# Substitutions in a minibinder against a bacterial peroxiredoxin

The target was a bacterial thioredoxin-dependent peroxiredoxin.

Target sequence: MSDNNGTQVGARAPDFTLKDGQGAEWRLSDGRGKVTVLLFYPGDETPVCTRQMCSVRDRWGDYSELGAEVVGISTDTVESHRQFAEHHGLPLRLLADVGGRVSKTYNATSWLPNRSARAVFVIDAQGIIRYRKVQPLSLFRPKDEEIIAAIRAAQGDA

Starting binder: DEGDEVDASHLAEARREFRLYERIYLRKVRRGRLSPEQARQFESFSRRFARYVVRERRRLAAQ

Predicted structure:
Amino acid sequence: MSDNNGTQVGARAPDFTLKDGQGAEWRLSDGRGKVTVLLFYPGDETPVCTRQMCSVRDRWGDYSELGAEVVGISTDTVESHRQFAEHHGLPLRLLADVGGRVSKTYNATSWLPNRSARAVFVIDAQGIIRYRKVQPLSLFRPKDEEIIAAIRAAQGDA
Amino acid sequence: DEGDEVDASHLAEARREFRLYERIYLRKVRRGRLSPEQARQFESFSRRFARYVVRERRRLAAQ
């Protein structure tokens, strides 16, 4: 209960910087002016996570038309993310939260040791969390339609 | 379990994933380290998995 006080809907999303699969730094606060989607996931090349990311890939046009920036976050390394993205042709940035610090800050940690939960955060153009779903135990990927609806709502476009 | 289309391979994957969480759950119970919140989380998760298995067995049996 108390662990998610800082990341509830209506809270300002805690800022952070992580490296993507190309080694480039990505900072949340640089995304002011557009909706940002954080997709926390337990791990690269696992079946459910692969299906989730391939679904985002296949729907990339829809996400792009909305003007949202969509990033994946797991505790895997930069190199693992690079390989995962190349293997499946993934167009989104995958951020390396090695050690799980950002996952912990977002209260998005899995029951699996040293792994992120499966979680979705949609953050509006002002940096406010408008949608939050965290699954510390998860067998099913979130649906793209649910995420897309949350993006539209965050844009004031319900 | 938001309406994923499944076949026998998806059921096997779901069972393998469930077993990972179940092993952690059982270890926490055995060591007296299961919080009330964790107990609620696993109970909810376990019910969702049970419903999924029943639904998929019925779907496969009807083929």
């Amino acid at each position: 209960m108390s662990d998610n006080n800082g990341t509830q809907v209506g809270a300002r999303a805690p800022d952070f910087t992580l490296k993507d699969g190309q080694g480039a730094e990505w900072r949340l606060s640089d995304g002011r002016g557009k909706v940002t989607v954080l997709l926390f996931y337990p791990g690269d090349e696992t079946p459910v996570c692969t299906r989730q990311m391939c679904s985002v890939r296949d729907r990339w046009g829809d996400y792009s038309e909305l003007g949202a920036e969509v990033v994946g976050i797991s505790t895997d390394t930069v190199e693992s993310h690079r390989q995962f993205a190349e293997h499946h042709g993934l167009p989104l940035r995958l951020l390396a939260d090695v050690g799980g610090r950002v996952s912990k800050t977002y209260n998005a940690t899995s029951w699996l040791p040293n792994r992120s939960a499966r979680a979705v955060f949609v953050i509006d153009a002002q940096g406010i969390i408008r949608y939050r779903k965290v699954q510390p135990l998860s067998l099913f990927r979130p649906k793209d339609e649910e995420i897309i609806a949350a993006i539209r709502a965050a844009q004031g476009d319900a | 379990d938001e309406g994923d289309e499944v076949d026998a391979s998806h059921l096997a994957e779901a069972r393998r994933e469930f077993r990972l969480y179940e092993r952690i759950y059982l270890r926490k119970v055995r060591r007296g380290r299961l919080s009330p919140e964790q107990a609620r989380q696993f109970e909810s998760f376990s019910r969702r998995f049970a419903r999924y298995v029943v639904r998929e067995r019925r779907r496969l049996a009807a083929q």

All structures and outcomes here came from computational predictions judged at the interface, not from measurements.

## The N-terminal loop and the helices facing target Leu139

Round 1 introduced E2D and L60R into the starting binder, the first baseline, and the modelled interface was essentially unchanged. Binder Glu2, in the N-terminal loop, had made a backbone hydrogen bond to target Lys143, which Asp2 only grazed. Position 60, in helix 2, had no stable target contact either way.

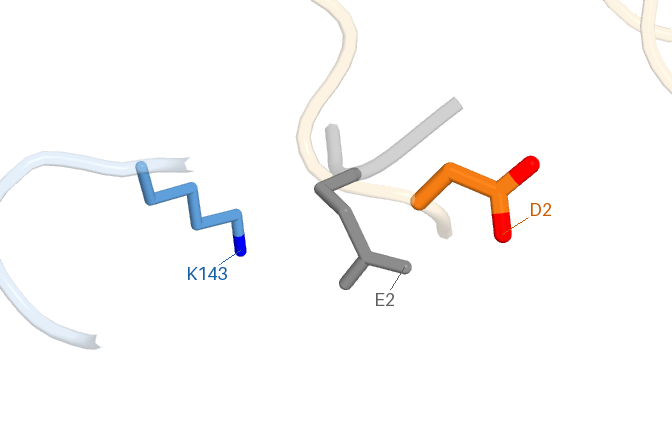
E2D beside target Lys143, with the old side chain in gray, the new one in orange and the target in blue. Only one of the repeated predictions is pictured each time, with dashes for its possible hydrogen bonds; a bond that most other predictions lack is treated as absent in the text.

Round 2 paired E17D with L34F, and the modelled interface deteriorated sharply. Binder Glu17 in helix 1 had rested against target Leu139, while loop residue Leu34 had skimmed target Trp111. The variant could not be placed reliably, leaving the responsible substitution unknown.

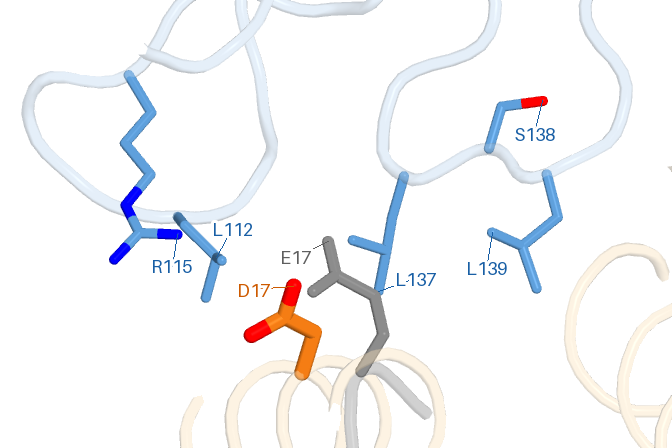
E17D with target Leu112, Arg115 and Leu137 to Leu139.

With Y21K and R48Q in round 3, the modelled interface again deteriorated greatly. Binder Tyr21 in helix 1 had lain against target Trp111, Leu112 and Leu137 and hydrogen-bonded to the Ser138 backbone, whereas binder Arg48 in helix 2 had been peripheral. No dependable pose emerged. A charged lysine probably suited this hydrophobic patch poorly, though it was not tested alone.

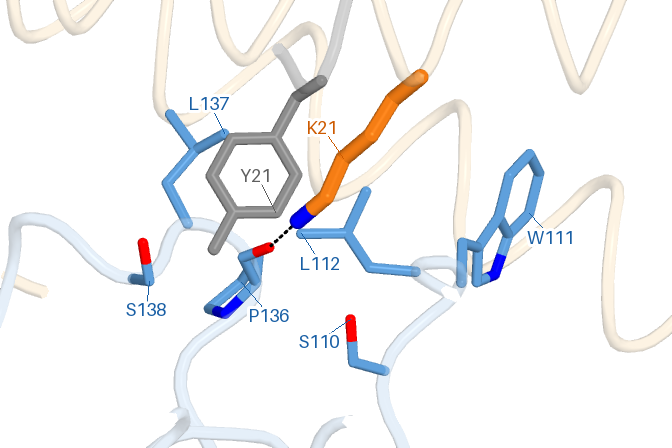
Y21K among target Trp111, Leu112, Leu137 and Ser138.

Round 4 tried Y21F alone, and the modelled interface held level. The phenylalanine lost the hydrogen bond to target Ser138 but kept the hydrophobic contacts, suggesting that the ring mattered more than its hydroxyl. New contacts elsewhere, including a salt bridge from binder Asp4 to target Lys133, may also have compensated.

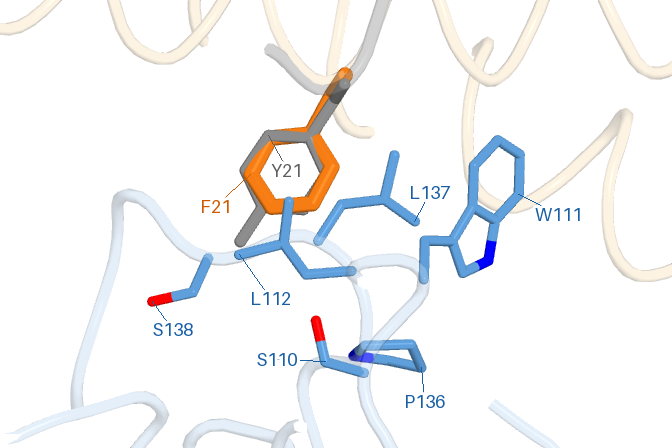
Y21F among target Trp111, Leu112, Leu137 and Ser138.

A14D, in round 5, left the modelled interface much as it was. Binder Ala14 in helix 1 had hardly reached target Leu139. The aspartate formed a salt bridge with target Arg51, and binder His10 also met that arginine. The cost of partly desolvating the charges may have cancelled any benefit.

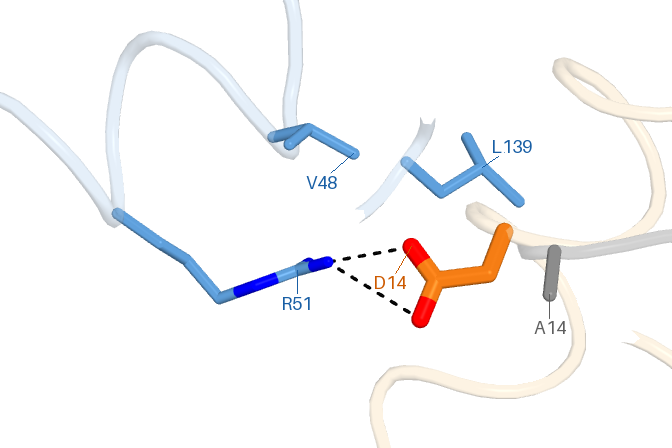
A14D with target Val48, Arg51 and Leu139.

Round 6 combined E2D and E17L, with no appreciable change in the modelled interface. Binder Asp2 lost touch with target Lys143, while binder Leu17 lay against target Leu139 as the glutamate had. The charge at position 17 therefore seemed dispensable.

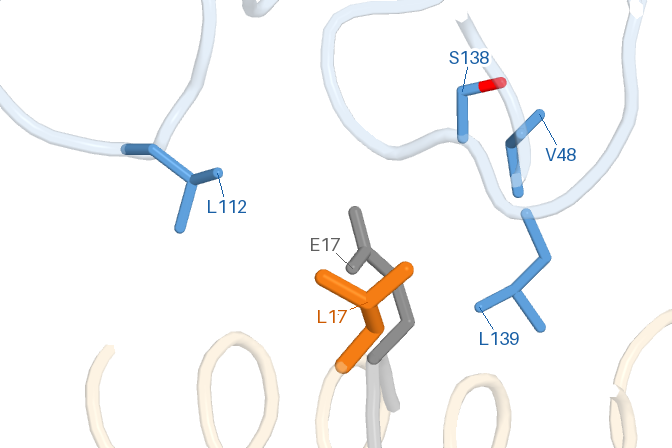
E17L with target Val48, Leu112, Ser138 and Leu139.

After E17N in round 7, the modelled interface was about the same. The shorter asparagine only brushed target Leu139, but binder His10 gained contact with target Arg51, and binder Glu13 hydrogen-bonded to the backbone of target Val48. Shortening residue 17 was thus unlikely to explain round 2 by itself.

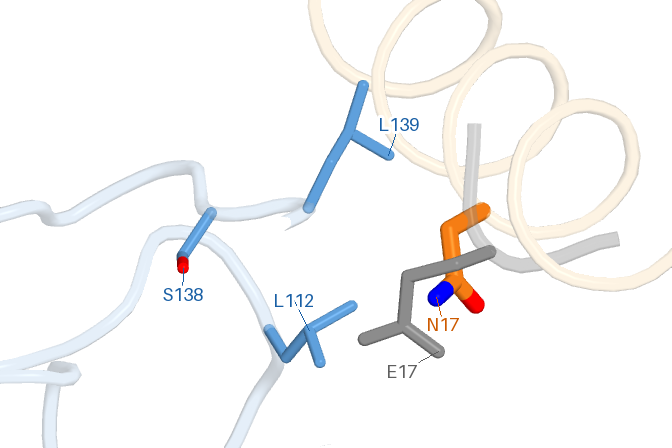
E17N near target Leu112, Ser138 and Leu139.

Round 8 brought L20E and R48Y, and the modelled interface deteriorated severely. Binder Leu20 in helix 1 had made only glancing contact with target Leu112, as had binder Arg48 with target Gln135 and Phe140. A charge beside a hydrophobic patch or a bulky ring at the rim could have been responsible, but no trustworthy pose was available to tell.

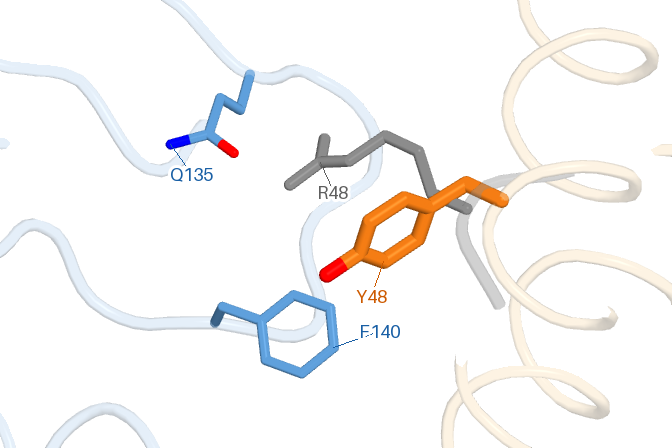
R48Y near target Gln135 and Phe140, with the variant laid onto the earlier pose.

D1E in round 9 made no real difference to the modelled interface. Neither acidic side chain engaged the target steadily from the binder's N-terminus.

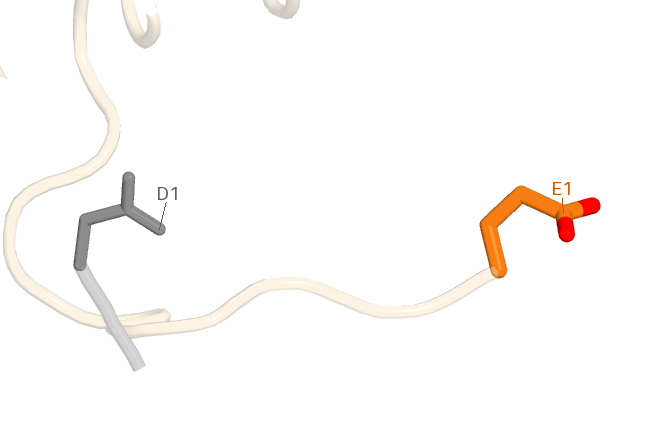
D1E, with the old binder laid onto the new pose and no target residue near enough to draw.

In round 10, G3A and F45V made the modelled interface deteriorate steeply. Binder Gly3 in the loop had grazed target Lys143, while binder Phe45 in helix 2 had covered target Leu137, Ser138 and Leu139. The variant found no reliable placement. Valine was probably too small to cover that stretch, although a stiffer loop could also have contributed. The starting binder remained the baseline.

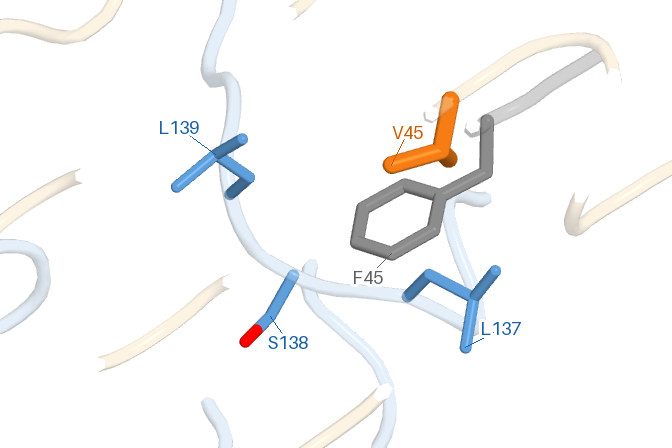
F45V opposite target Leu137, Ser138 and Leu139.

## Around target Pro47 and Arg51

Round 11 tested H10Y, and the modelled interface improved. Binder His10 in helix 1 had scarcely met target Arg51, but the tyrosine lay against both Pro47 and Arg51. Its larger ring plausibly offered a better surface for the proline and the flat guanidinium group. The binder's loop also gained contacts, Glu2 with target Phe140 and Asp4 with target Arg51 and Arg141. This variant became the baseline.

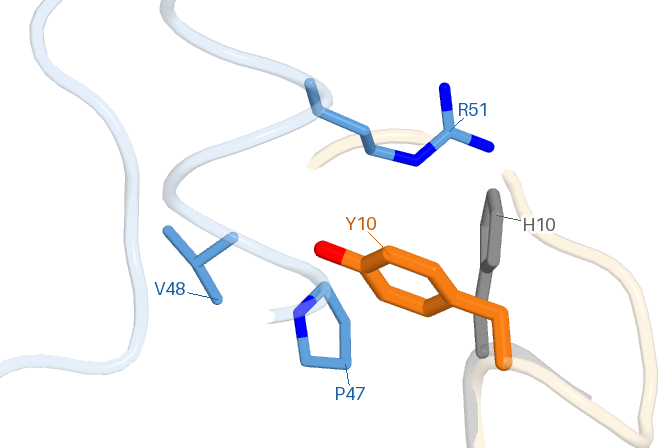
H10Y with target Pro47, Val48 and Arg51, the old binder laid onto the new pose.

A14W followed in round 12, and the modelled interface deteriorated greatly. Unlike the small alanine, the tryptophan pressed against target Val48, Leu139 and Phe140. However, binder Glu2 lost target Phe140, and binder Asp4 lost both its contact with target Arg51 and its salt bridge to target Arg141. In this setting, the added bulk apparently came at the loop's expense.

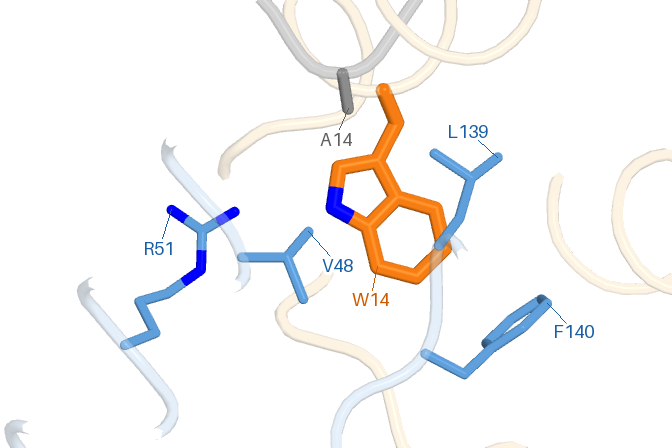
A14W among target Val48, Arg51, Leu139 and Phe140.

## The target loops bearing Trp111 and Phe140

Round 13 placed F18H and K28P in helix 1, and the modelled interface deteriorated heavily. Binder Phe18 had skimmed target Leu139, and binder Lys28 had leaned on target Trp111. Neither replacement held a contact, and the binder adopted a different pose. Proline may have distorted the helix, but its effect was not isolated.

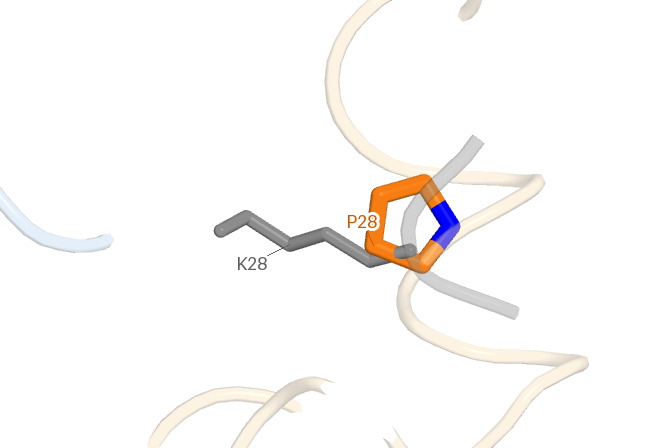
K28P, with the old binder laid onto the new pose and no target residue near enough to draw.

With F18M and R48M in round 14, the modelled interface also deteriorated sharply. Binder Met18 lost the light touch on target Leu139, while binder Met48 reached Leu139 and kept the contact with target Phe140 that the arginine had made in this baseline. Binder Tyr10 gained target Val48, but binder Asp4 came away from target Arg51 and Arg141. As in round 12, extra hydrophobic contact seemed not to repay a loosened loop.

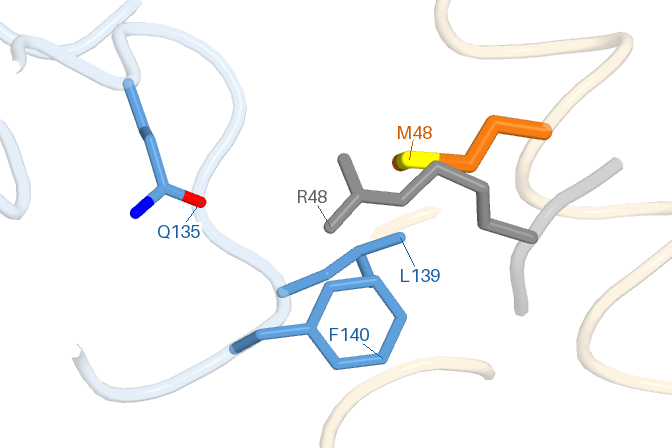
R48M with target Gln135, Leu139 and Phe140.

Round 15 joined E2D to F42W, and the modelled interface improved. Binder Trp42 in helix 2 met target Trp111 and Leu137 just as the phenylalanine had, while binder Asp2 kept only a faint contact with target Phe140. These contacts did not explain the gain. The broader indole was a plausible cause, since E2D had appeared in two neutral rounds, but neither substitution was tried alone. Both entered the baseline.

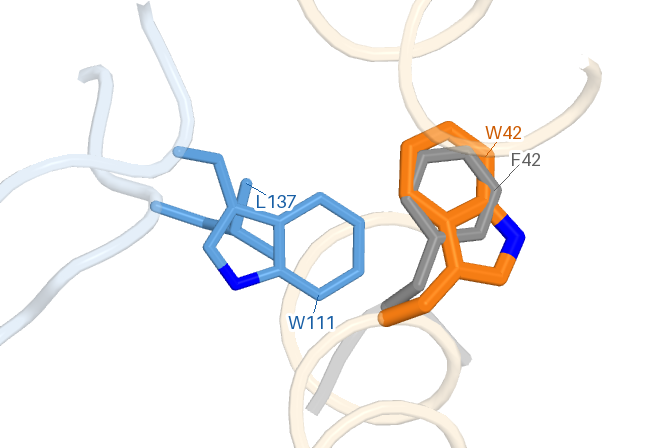
F42W against target Trp111 and Leu137.

Under A14W, E17L and E43R in round 16, the modelled interface deteriorated. Binder Trp14 contacted target Leu139 and Phe140 and hydrogen-bonded to the Leu139 backbone. Binder Leu17 stayed on that leucine, and position 43 in helix 2 remained uninvolved. Meanwhile, binder Tyr21 lost target Leu139 and binder Phe45 lost target Ser138, perhaps through crowding.

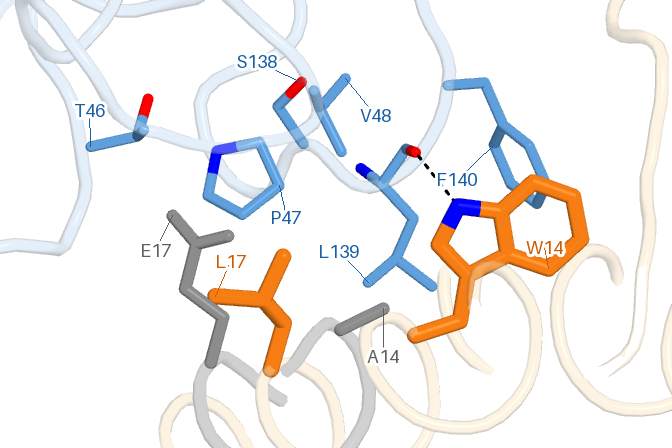
A14W and E17L with target Thr46 to Val48 and Ser138 to Phe140.

Round 17 tried Y21E with R48K, and the modelled interface deteriorated drastically. Binder Tyr21 had been nestled among target Trp111, Leu112, Leu137 and Leu139, with binder Arg48 on target Phe140. The variant had no credible pose. Together with rounds 3 and 4, this suggested that position 21 tolerated neither charge, although both charged variants also altered residue 48.

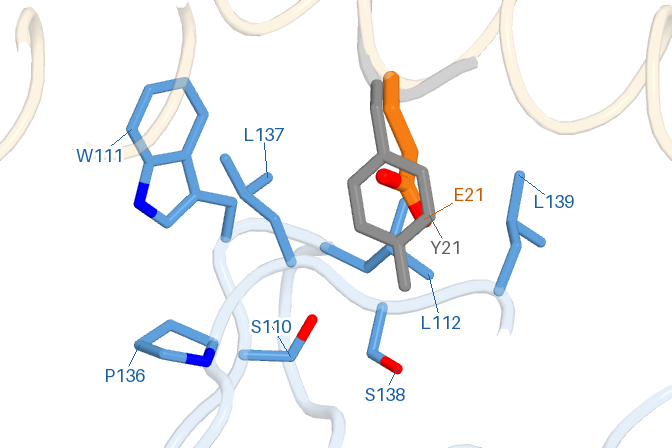
Y21E with target Trp111, Leu112 and Leu137 to Leu139, the variant laid onto the earlier pose.

Round 18 combined V6A, A14W and F49V, and the modelled interface improved. Binder Trp14 again met target Leu139 and Phe140 and bonded to the Leu139 backbone. In helix 2, binder Phe49 had contacted target Leu139, whereas Val49 met Phe140. Loop position 6 gave up a marginal contact with target Arg51. Binder Asp2 also settled on target Phe140, and binder Tyr21 regained its hydrogen bond to target Ser138.

Tryptophan at position 14 had twice fared poorly with Phe49 present, so the smaller valine may have made room for it. A contribution from V6A could not be excluded. All three substitutions were carried forward.

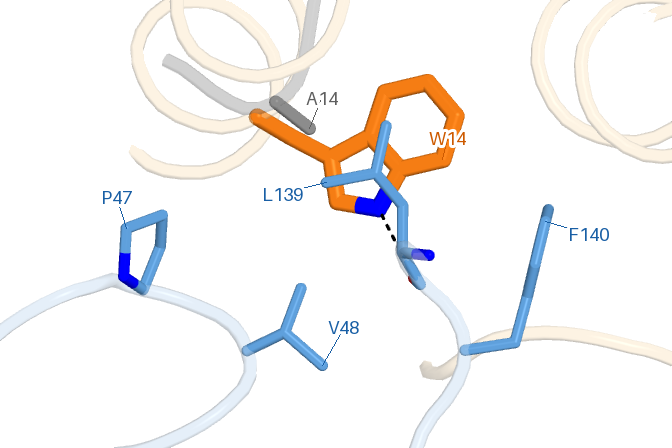
A14W with target Pro47, Val48, Leu139 and Phe140.

In round 19, Y25F and Y52W caused the modelled interface to deteriorate. Binder residue 25 in helix 1 still lay on target Trp111, and residue 52 in helix 2 on target Phe140. Binder Tyr21 even gained contact with target Trp111, so the contacts left the decline unexplained. Neither substitution was kept.

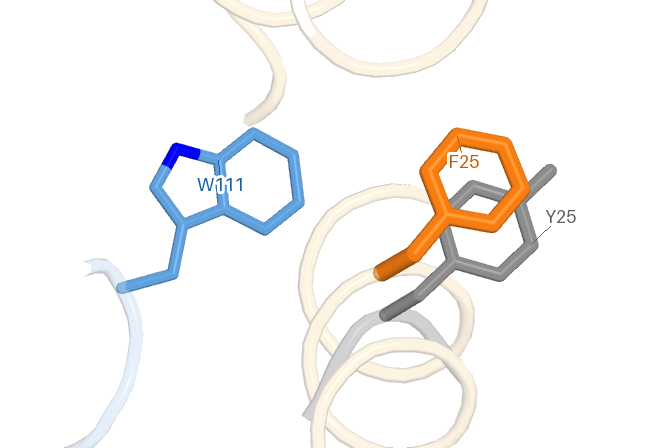
Y25F beside target Trp111.

## The whole interface

The best design came from round 18 and carried E2D, V6A, H10Y, A14W, F42W and F49V. Its modelled interface was confidently predicted and greatly improved over the start.

Final binder: DDGDEADASYLAEWRREFRLYERIYLRKVRRGRLSPEQARQWESFSRRVARYVVRERRRLAAQ

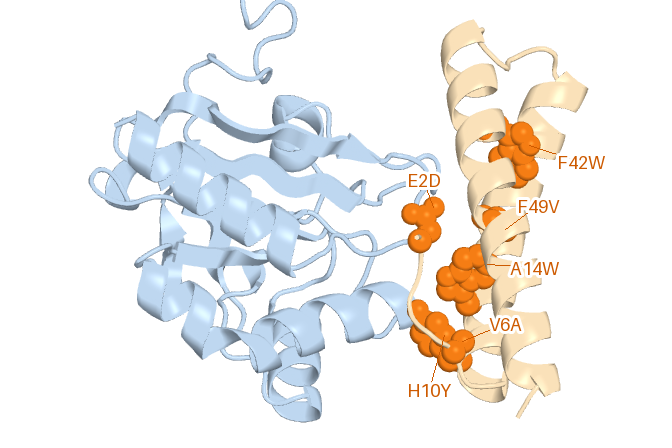
The final complex, with the target in pale blue, the binder in pale orange and side chains that differ from the start as orange spheres.

The predictions favor aromatic side chains covering two hydrophobic target loops, one bearing Trp111 and Leu112 and the other Leu137 to Phe140. On the binder, that means tyrosine or phenylalanine at 21 and large rings at 42 and 45, flanked by Tyr25 and Tyr52. Binder Trp14 adds packing and a hydrogen bond at target Leu139, but was favored only alongside smaller residues at 49 and 6. At target Pro47 and Arg51, the models prefer binder Tyr10, with the acidic Asp4 held against target Arg51 and Arg141.

The predictions argue against charge at binder position 21, a small residue at 45 and proline within helix 1, though each was tested with a second substitution. They also disfavor new hydrophobic contacts gained at the cost of the N-terminal loop's hold on the target.